Questions and Predictions on a Minibinder for a STAS Domain-Containing Protein

The target is a STAS domain-containing protein from Sphingobacteriaceae; the sequence shown may be one domain of it.

Target sequence: MEAARITQAQLEEVFSTSAGAVYQSDAERCLYIDFAGKHTKLNFLCLVRLKTAVEKVDIEKMLLDAAAPDLEIISICACEHCFVLDATGILALRELLQGAFVMFKLNHLIKDCLYRLPGSFCI

Starting binder, the first parent sequence: NSMEFMRRIAEMYLKRRLGIEPNPEILKLAMEIVENVLNGEYDEELLKDFLEAVEKQRKKEKQ

The two are predicted to dock like this:
């Protein structure tokens, strides 16, 4: 209980959409994703695996093939993290994760660029 | 990967990470950087131009 309160007060929002949000906790050295009514704690590797799994889903088949299932089960980290989503949910999760990963990349690029600049540069 | 998606990411980064209000010039540069990231590309001169614009904007906001 005490640790959860400290973690929530120190969460930094990485990216959000109308469908959810990704947060970072430096204190716990972990990430959180709010999506599909779930608040899921995971490490960065699991987030990468989630992004990869969601990107592999054949949306065209879900939408166009009447025999295809309407729902996909996304399960990572030995079923510790599980989402059951329709095509709209898959697209929404892709958008959220893609935005979060661009935000992580921007932070990395800007830090690397500032390191290379001569003199003082205040950001 | 729509223009609207790139604008949303750029605005979020400017406001949340850098703490500045987007203006059209800075937003355009940020969107170009976001597009490069989405395409797996790197342009150091664009990043330098962006950082210079951000620095100028922060000085104005402190005045």
């Amino acid at each position: 209980m005490e640790a959860a309160r400290i973690t929530q007060a120190q969460l930094e929002e990485v990216f959000s959409t109308s469908a959810g949000a990704v947060y970072q906790s430096d204190a716990e050295r972990c990430l959180y994703i709010d999506f599909a009514g779930k608040h899921t704690k995971l490490n960065f590797l699991c987030l990468v695996r989630l992004k990869t799994a969601v990107e592999k889903v054949d949306i065209e088949k879900m939408l166009l093939d009447a025999a295809a299932p309407d729902l996909e089960i996304i399960s990572i980290c030995a079923c510790e993290h599980c989402f059951v989503l329709d095509a709209t949910g898959i697209l929404a999760l892709r958008e959220l994760l893609q935005g979060a990963f661009v935000m992580f990349k921007l932070n990395h690029l800007i830090k690397d660029c500032l390191y290379r600049l001569p003199g003082s540069f205040c950001i | 990967n729509s223009m609207e998606f790139m604008r949303r990411i750029a605005e979020m980064y400017l406001k949340r990470r850098l703490g500045i209000e987007p203006n059209p010039e800075i937003l355009k540069l940020a969107m170009e950087i976001v597009e490069n990231v989405l395409n797996g590309e790197y342009d150091e001169e664009l990043l330098k131009d962006f950082l210079e614009a951000v620095e100028k904007q922060r000085k104005k906001e402190k005045q």

Structures and outcomes alike are computed, not measured: whether a substitution strengthens, weakens or preserves binding is a model's judgement.

1. Leu51 sits in helix 3 of the binder. Determine whether the L51H variant retains, exceeds, or falls short of the binding of the parent sequence.

Prediction: Falls short of it. In the parent sequence, Leu51 rests against Cys113, Phe121 and Ile123 of the target, a largely apolar patch. His51 touches only the target's Leu114, and the contacts with Phe121 and Ile123 disappear. Further away, binder Tyr13 loses its hydrogen bond to target Asn107. A likely reason is that the polar imidazole ring is a poorer partner for this greasy surface than a plain hydrocarbon side chain. The parent sequence stays unchanged.

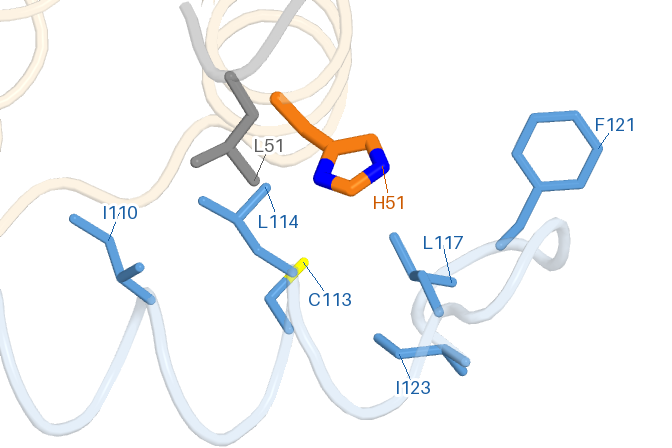
Close-up of L51H, with the old side chain in gray, the new one in orange, and target residues Ile110, Cys113, Leu114, Leu117, Phe121 and Ile123 in blue. These views use one predicted model apiece and draw its polar contacts as dashes; the text follows the consensus of the predictions, so the two can differ.

2. The same helix 3 position can also take a smaller apolar residue. I'd welcome your opinion on whether L51V pushes the predicted affinity of the binder up or down.

Prediction: Neither direction, it seems. Val51 keeps the contact with the target's Cys113 but gives up Phe121 and Ile123, while the neighboring Phe50 of the binder picks up target Ile110. Valine is shorter than leucine yet still hydrophobic, which probably explains why the modelled loss of contact costs so little. With no gain to carry forward, the parent sequence stays.

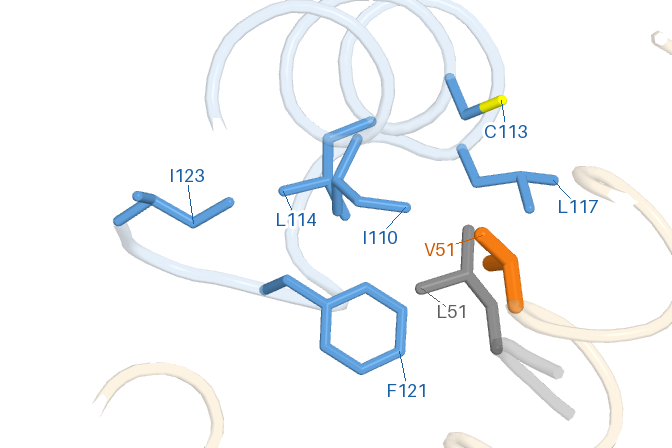
Close-up of L51V, with target residues Ile110, Cys113, Leu114, Leu117, Phe121 and Ile123.

3. This trial makes two substitutions: N1F, in the loop at the start of the binder, and L38Y, in helix 2. Any binding benefit from N1F with L38Y?

Prediction: None. It's a large liability. Asn1 only grazes target Gln98 to begin with, and Phe1 finds no lasting partner on the target at all. Leu38 nestles against the target's Gln98 and Val102, whereas Tyr38 has only marginal contact with them. Binder Phe5 also loses Gln98. The bulkier, more polar tyrosine may fit badly beside Val102, but with two substitutions made together the blame can't be assigned. The parent sequence is kept.

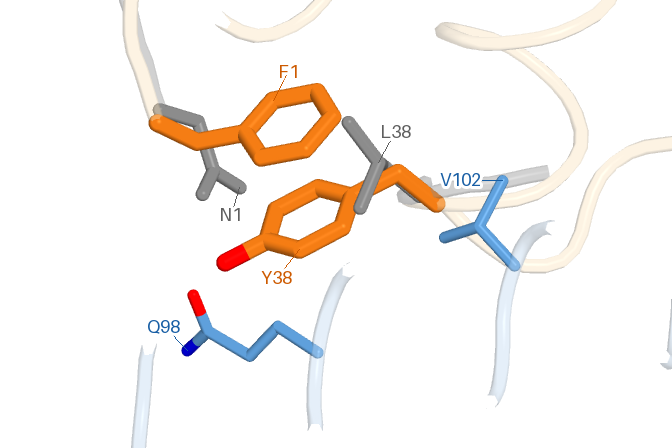
Close-up of N1F and L38Y, with target residues Gln98 and Val102.

4. L38Y returns here, now paired with Y13F in helix 1. Does Y13F with L38Y bring about stronger binding than that of the parent sequence?

Prediction: No, binding weakens. Tyr13 lies against Met103, Leu106, Asn107 and Ile110 of the target and forms a hydrogen bond to Asn107. Phe13 holds on to Met103, Leu106 and Ile110 but loses Asn107 altogether, as expected when the hydroxyl is removed. Tyr38 this time keeps its contacts with target Gln98 and Val102. The lost hydrogen bond is a plausible part of the cost, though L38Y may contribute as well. The parent sequence remains in place.

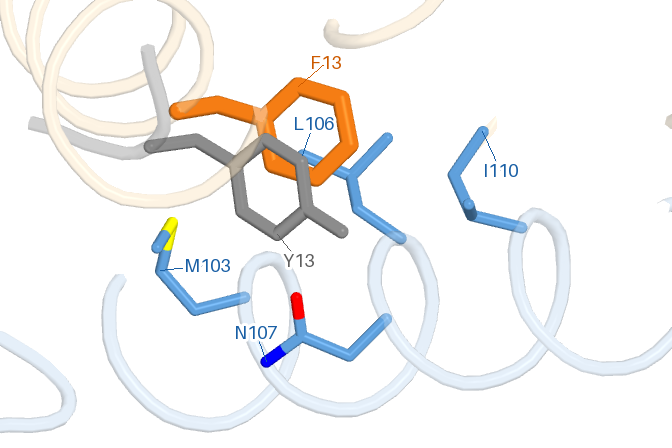
Close-up of Y13F, with target residues Met103, Leu106, Asn107 and Ile110.

5. Two positively charged residues are replaced together: R16Q in helix 1 and R58L in helix 3. Could I trouble you to assess whether R16Q with R58L turns this binder into a better or a worse binder?

Prediction: Neither; it stays comparable. Arg16 forms a salt bridge with the target's Glu13, and Gln16 replaces it with a hydrogen bond to the same residue. Arg58 lies against target Ile123, while Leu58 scarcely reaches it. Keeping a polar link to Glu13 may soften the loss of charge, although the pair can't show what each substitution does alone. The parent sequence stays as it is.

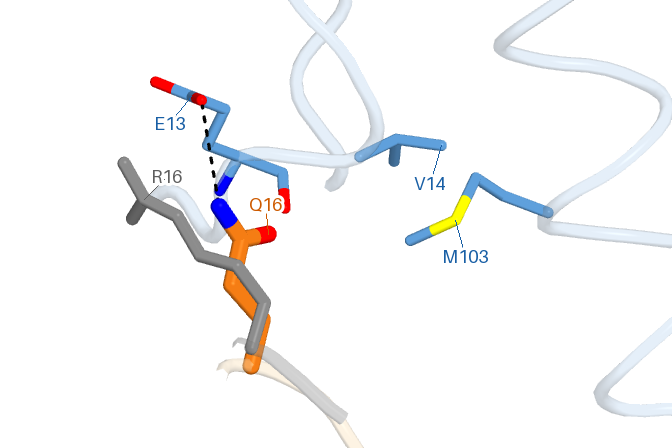
Close-up of R16Q, with target residues Glu13, Val14 and Met103.

6. The next pair is R8Y in helix 1 and V37N in helix 2. Determine whether the R8Y and V37N variant retains, exceeds, or falls short of the binding of the parent sequence.

Prediction: Falls short of it. Arg8 touches the target's Thr17; Tyr8 moves to Phe15 and adds a hydrogen bond to the backbone of Ser16, which looks favorable. Val37 sits against target Val102 and Lys105, and Asn37 still touches both. So the contact list alone doesn't account for the decline. One possibility is that a polar amide is less at ease than valine beside Val102. The parent sequence isn't replaced.

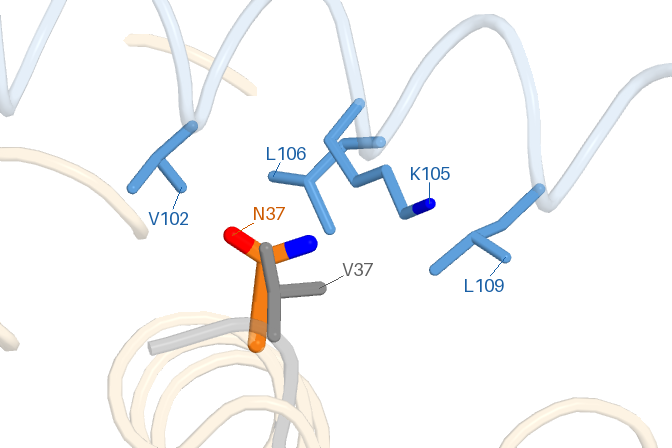
Close-up of V37N, with target residues Val102, Lys105, Leu106 and Leu109.

7. Two nearby residues of helix 3 change together: F50Q and E52Y. I'd welcome your opinion on whether F50Q with E52Y pushes the predicted affinity of the binder up or down.

Prediction: Down, and by a wide margin. Phe50 has only a light contact with target Ile110, and Gln50 has none that lasts. Glu52 lies along the target's Phe121, but Tyr52 hardly meets it, even though both rings are aromatic. Elsewhere, binder Tyr13 loses its hydrogen bond to target Asn107 and Val34 loses Val102. Swapping an apolar ring for a polar amide at position 50 may hurt, but the two effects can't be separated. The parent sequence carries on.

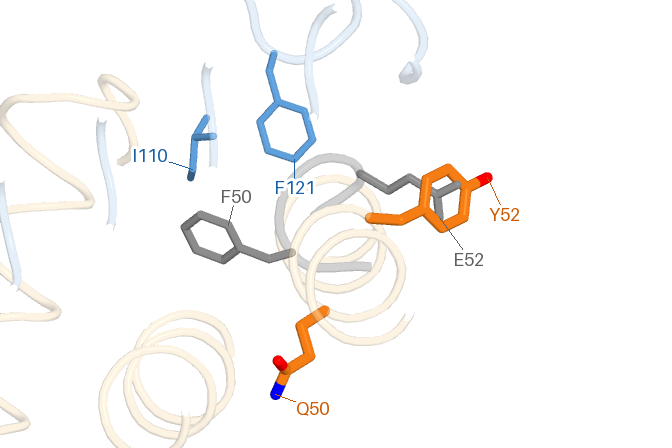
Close-up of F50Q and E52Y, with target residues Ile110 and Phe121.

8. Lys48, also in helix 3, is cut back to a methyl group. Any binding benefit from K48A?

Prediction: None. It's a liability. Lys48 makes only slight contact with the target's Cys113 and Leu117, and Ala48 makes none that persists. The model also drops the hydrogen bond from binder Tyr13 to target Asn107 and the contact between binder Val54 and target Ile123. Alanine is simply too short to replace lysine's long chain, though such faint direct contacts don't fully explain the result. The parent sequence is retained.

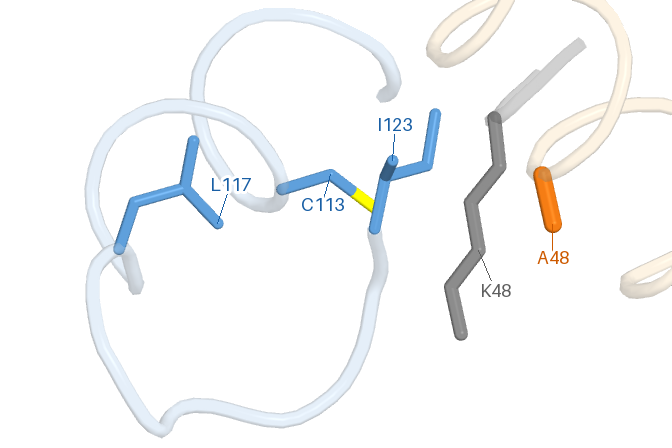
Close-up of K48A, with target residues Cys113, Leu117 and Ile123.

9. This trial combines R17Q in helix 1 with V37W in helix 2. Does R17Q with V37W bring about stronger binding than that of the parent sequence?

Prediction: No, binding weakens greatly. Arg17 hydrogen-bonds to the target's Asn107, and Val37 sits against target Val102 and Lys105. For the variant, the model can't place the binder reliably, so no new contacts can be read for Gln17 or Trp37. Tryptophan is far larger than valine and may be hard to fit here, but that remains a guess, and R17Q could share the cost. The parent sequence stands.

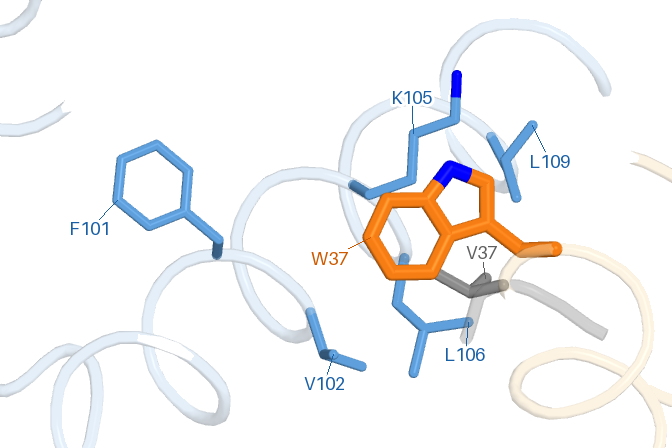
Close-up of V37W, with target residues Phe101, Val102, Lys105, Leu106 and Leu109.

10. Glu55 sits near the end of helix 3 and loses its charge in this trial. Could I trouble you to assess whether E55Q turns this binder into a better or a worse binder?

Prediction: A better binder. Glu55 lies against target Phe121. Gln55 keeps that contact, adds Cys122, and forms a hydrogen bond to the backbone of Cys122. A neutral amide is similar in size to the carboxylate but carries no negative charge, which may suit this stretch of the target better. E55Q is carried forward, so the parent sequence now contains Gln55.

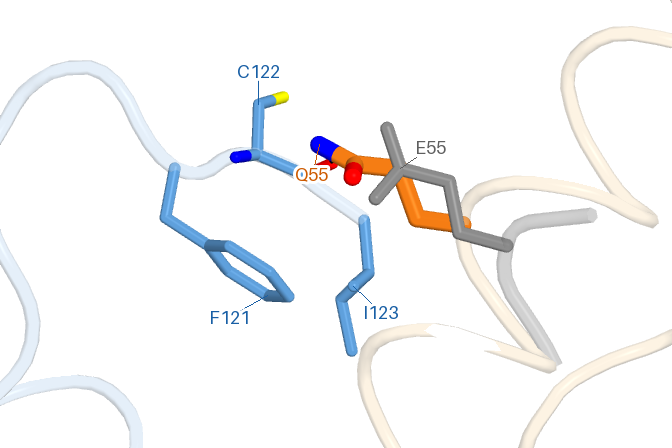
Close-up of E55Q, with target residues Phe121, Cys122 and Ile123.

11. The same exchange of acid for amide is made at the start of helix 3. Determine whether the E44Q variant retains, exceeds, or falls short of the binding of the parent sequence.

Prediction: Retains it. Glu44 is only in marginal contact with the target's Arg116 in this model, and Gln44 is no closer. Opposite charges could attract here, but at so slight a contact the lost charge appears to matter little. The parent sequence, with Gln55, is unchanged.

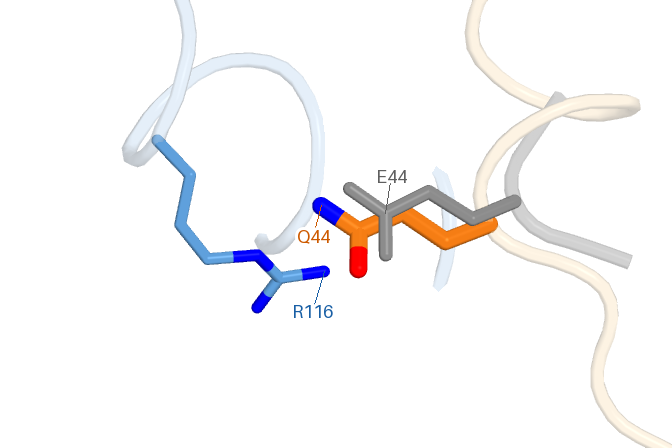
Close-up of E44Q, with target residue Arg116.

12. R8Y in helix 1 comes back, this time with R58K in helix 3. I'd welcome your opinion on whether R8Y with R58K pushes the predicted affinity of the binder up or down.

Prediction: Up. In this parent sequence, Arg8 already touches target Phe15 and hydrogen-bonds to the backbone of Ser16; Tyr8 does both as well. Arg58 touches the target's Ile123 and hydrogen-bonds to its backbone, while Lys58 keeps only the touch. The contacts therefore don't reveal an obvious source of the gain. Tyrosine's aromatic ring may be a better match for Phe15, but the two substitutions aren't tested apart. Both are carried forward, and the parent sequence now has Tyr8, Gln55 and Lys58.

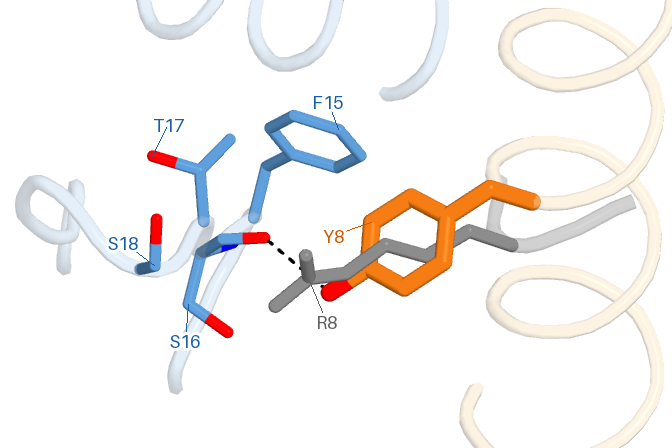
Close-up of R8Y, with target residues Phe15, Ser16, Thr17 and Ser18.

13. Two apolar side chains are trimmed at once: I9A in helix 1 and L51V in helix 3. Any binding benefit from I9A with L51V?

Prediction: None. It's a liability. Ile9 lies against the target's Phe15, Gly99 and Val102, whereas Ala9 only brushes Phe15 and Met103. Val51 keeps target Ile110, Cys113 and Leu114 and swaps Phe121 for Leu117. Binder Tyr13 also loses its hydrogen bond to target Asn107. L51V alone is predicted to be neutral in the earlier parent sequence, so the loss of apolar bulk at position 9, or the combined trimming, is the likelier cause. The parent sequence is kept.

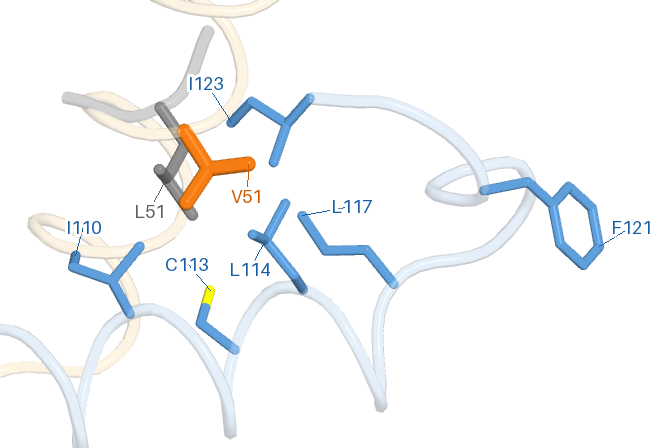
Close-up of L51V, with target residues Ile110, Cys113, Leu114, Leu117, Phe121 and Ile123.

14. Position 51 now receives a small polar residue. Does L51S bring about stronger binding than that of the parent sequence?

Prediction: No, binding weakens. Leu51 meets Ile110, Cys113, Leu114 and Phe121 of the target; Ser51 has only faint contact with Cys113 and Leu114. Nearby, the links from binder Tyr42 and Glu44 to target Arg116 are lost. Serine is both smaller and more polar than leucine, so it probably covers this apolar patch poorly. The parent sequence stays the same.

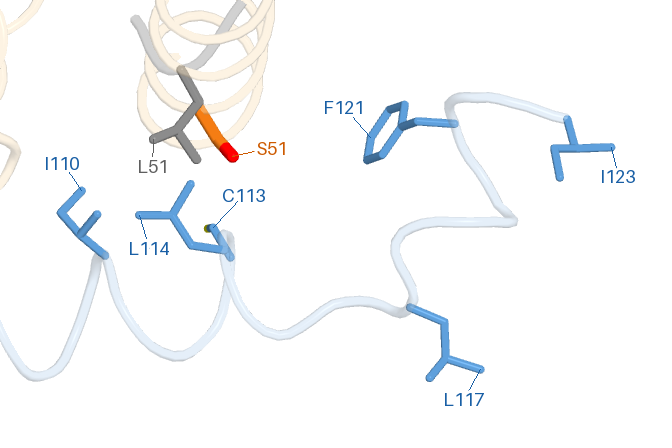
Close-up of L51S, with target residues Ile110, Cys113, Leu114, Leu117, Phe121 and Ile123.

15. A negative charge is placed at the same position. Could I trouble you to assess whether L51E turns this binder into a better or a worse binder?

Prediction: A worse binder. Glu51 gives up Leu51's contacts with target Cys113, Leu114 and Phe121, and comes only marginally near Leu109 and Ile110. The links from binder Tyr42 and Glu44 to target Arg116 go too. A charged group likely pays a price for sitting among hydrophobic side chains. The parent sequence isn't altered.

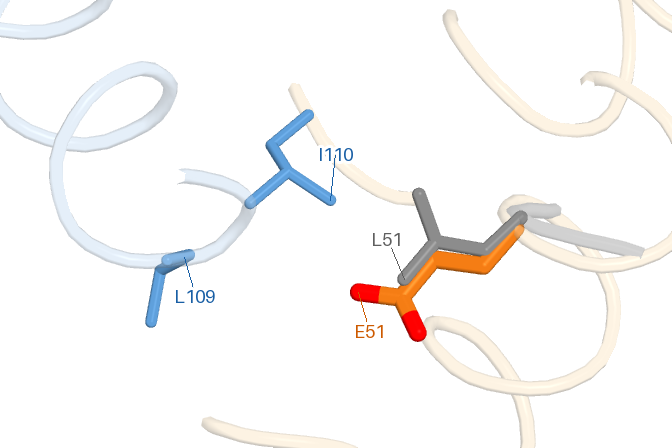
Close-up of L51E, with the old binder laid onto the new pose and target residues Leu109 and Ile110.

16. Glu4 sits near the start of helix 1. Determine whether the E4A variant retains, exceeds, or falls short of the binding of the parent sequence.

Prediction: Retains it. Neither Glu4 nor Ala4 has a lasting contact with the target, so there is little at this position to lose. Binder Arg16 gains a contact with target Glu13, with no clear effect on the outcome. The parent sequence remains.

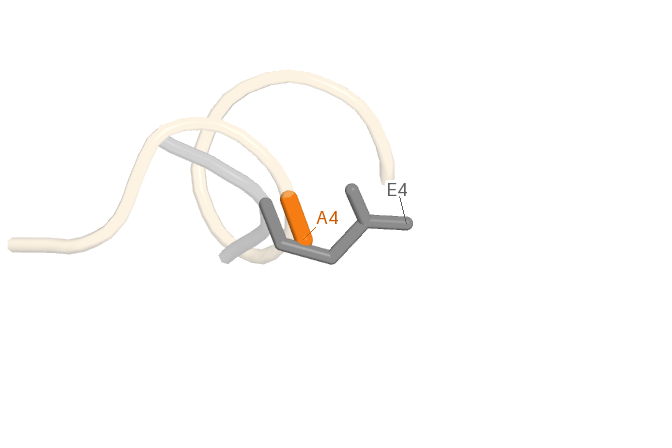
Close-up of E4A, with no target residue close enough to be drawn.

17. I9A returns in helix 1, now beside M12Y one turn along. I'd welcome your opinion on whether I9A with M12Y pushes the predicted affinity of the binder up or down.

Prediction: Neither direction, it seems. Ala9 again has only faint contact with the target's Phe15 and Met103. Met12 touches those same two residues; Tyr12 keeps both, adds Val14, and hydrogen-bonds to Glu13. The new tyrosine contacts may offset what the smaller residue at position 9 gives up, though the pair doesn't prove it. The parent sequence is kept.

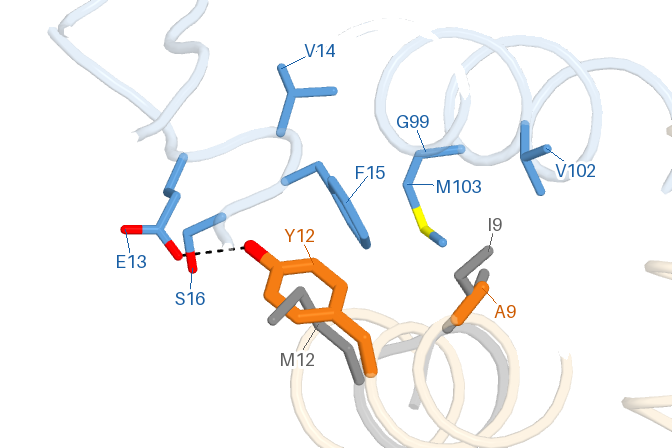
Close-up of I9A and M12Y, with target residues Glu13, Val14, Phe15, Ser16, Gly99, Val102 and Met103.

The best design overall is the one reached in trial 12, which differs from the start by R8Y, E55Q and R58K. It is predicted to bind better than the starting design.

Best design: NSMEFMRYIAEMYLKRRLGIEPNPEILKLAMEIVENVLNGEYDEELLKDFLEAVQKQKKKEKQ

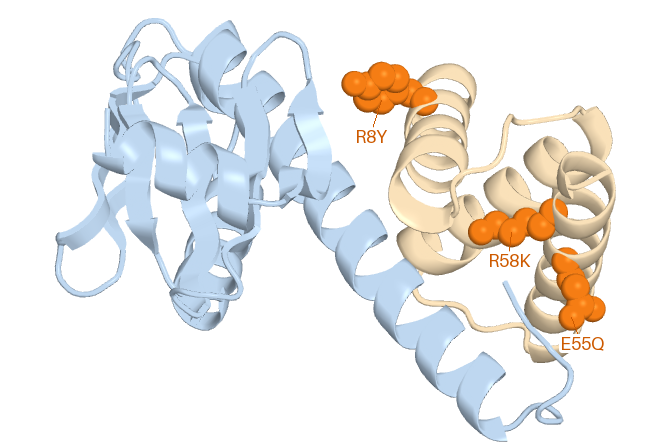
The whole final complex, with the target in pale blue, the binder in pale orange, and the side chains that differ from the start shown as orange spheres.

What does this target want from a binder? The predictions favor an apolar side chain at position 51, facing target Ile110, Cys113, Leu114 and Phe121. Leucine serves well and valine alone is tolerated, but histidine, serine and glutamate all lose ground. At position 55, near Phe121 and Cys122, neutral glutamine is favored over glutamate. Tyrosine at position 8, beside Phe15 and Ser16, belongs to the best design, but its gain arrives together with Lys58, and it doesn't rescue the pair with V37N.

In the middle of the interface, Tyr13 is worth keeping for its ring against Met103, Leu106 and Ile110 and its hydrogen bond to Asn107. Leu38 and Val37, both near Val102, are best left apolar and modest in size, because every variant that changes them is predicted to be weaker, though always with a companion substitution. Lys48 is also better kept than cut to alanine. Ile9 seems useful, yet its loss is tolerated when Tyr12 is present.

Other places look forgiving: Glu4 and Glu44 can each change without a predicted cost, as can Arg16 and Arg58 together. What to avoid is polar or charged groups at position 51, and changing Phe50 and Glu52 together as F50Q and E52Y, a pair with a large predicted loss whose separate effects remain unknown.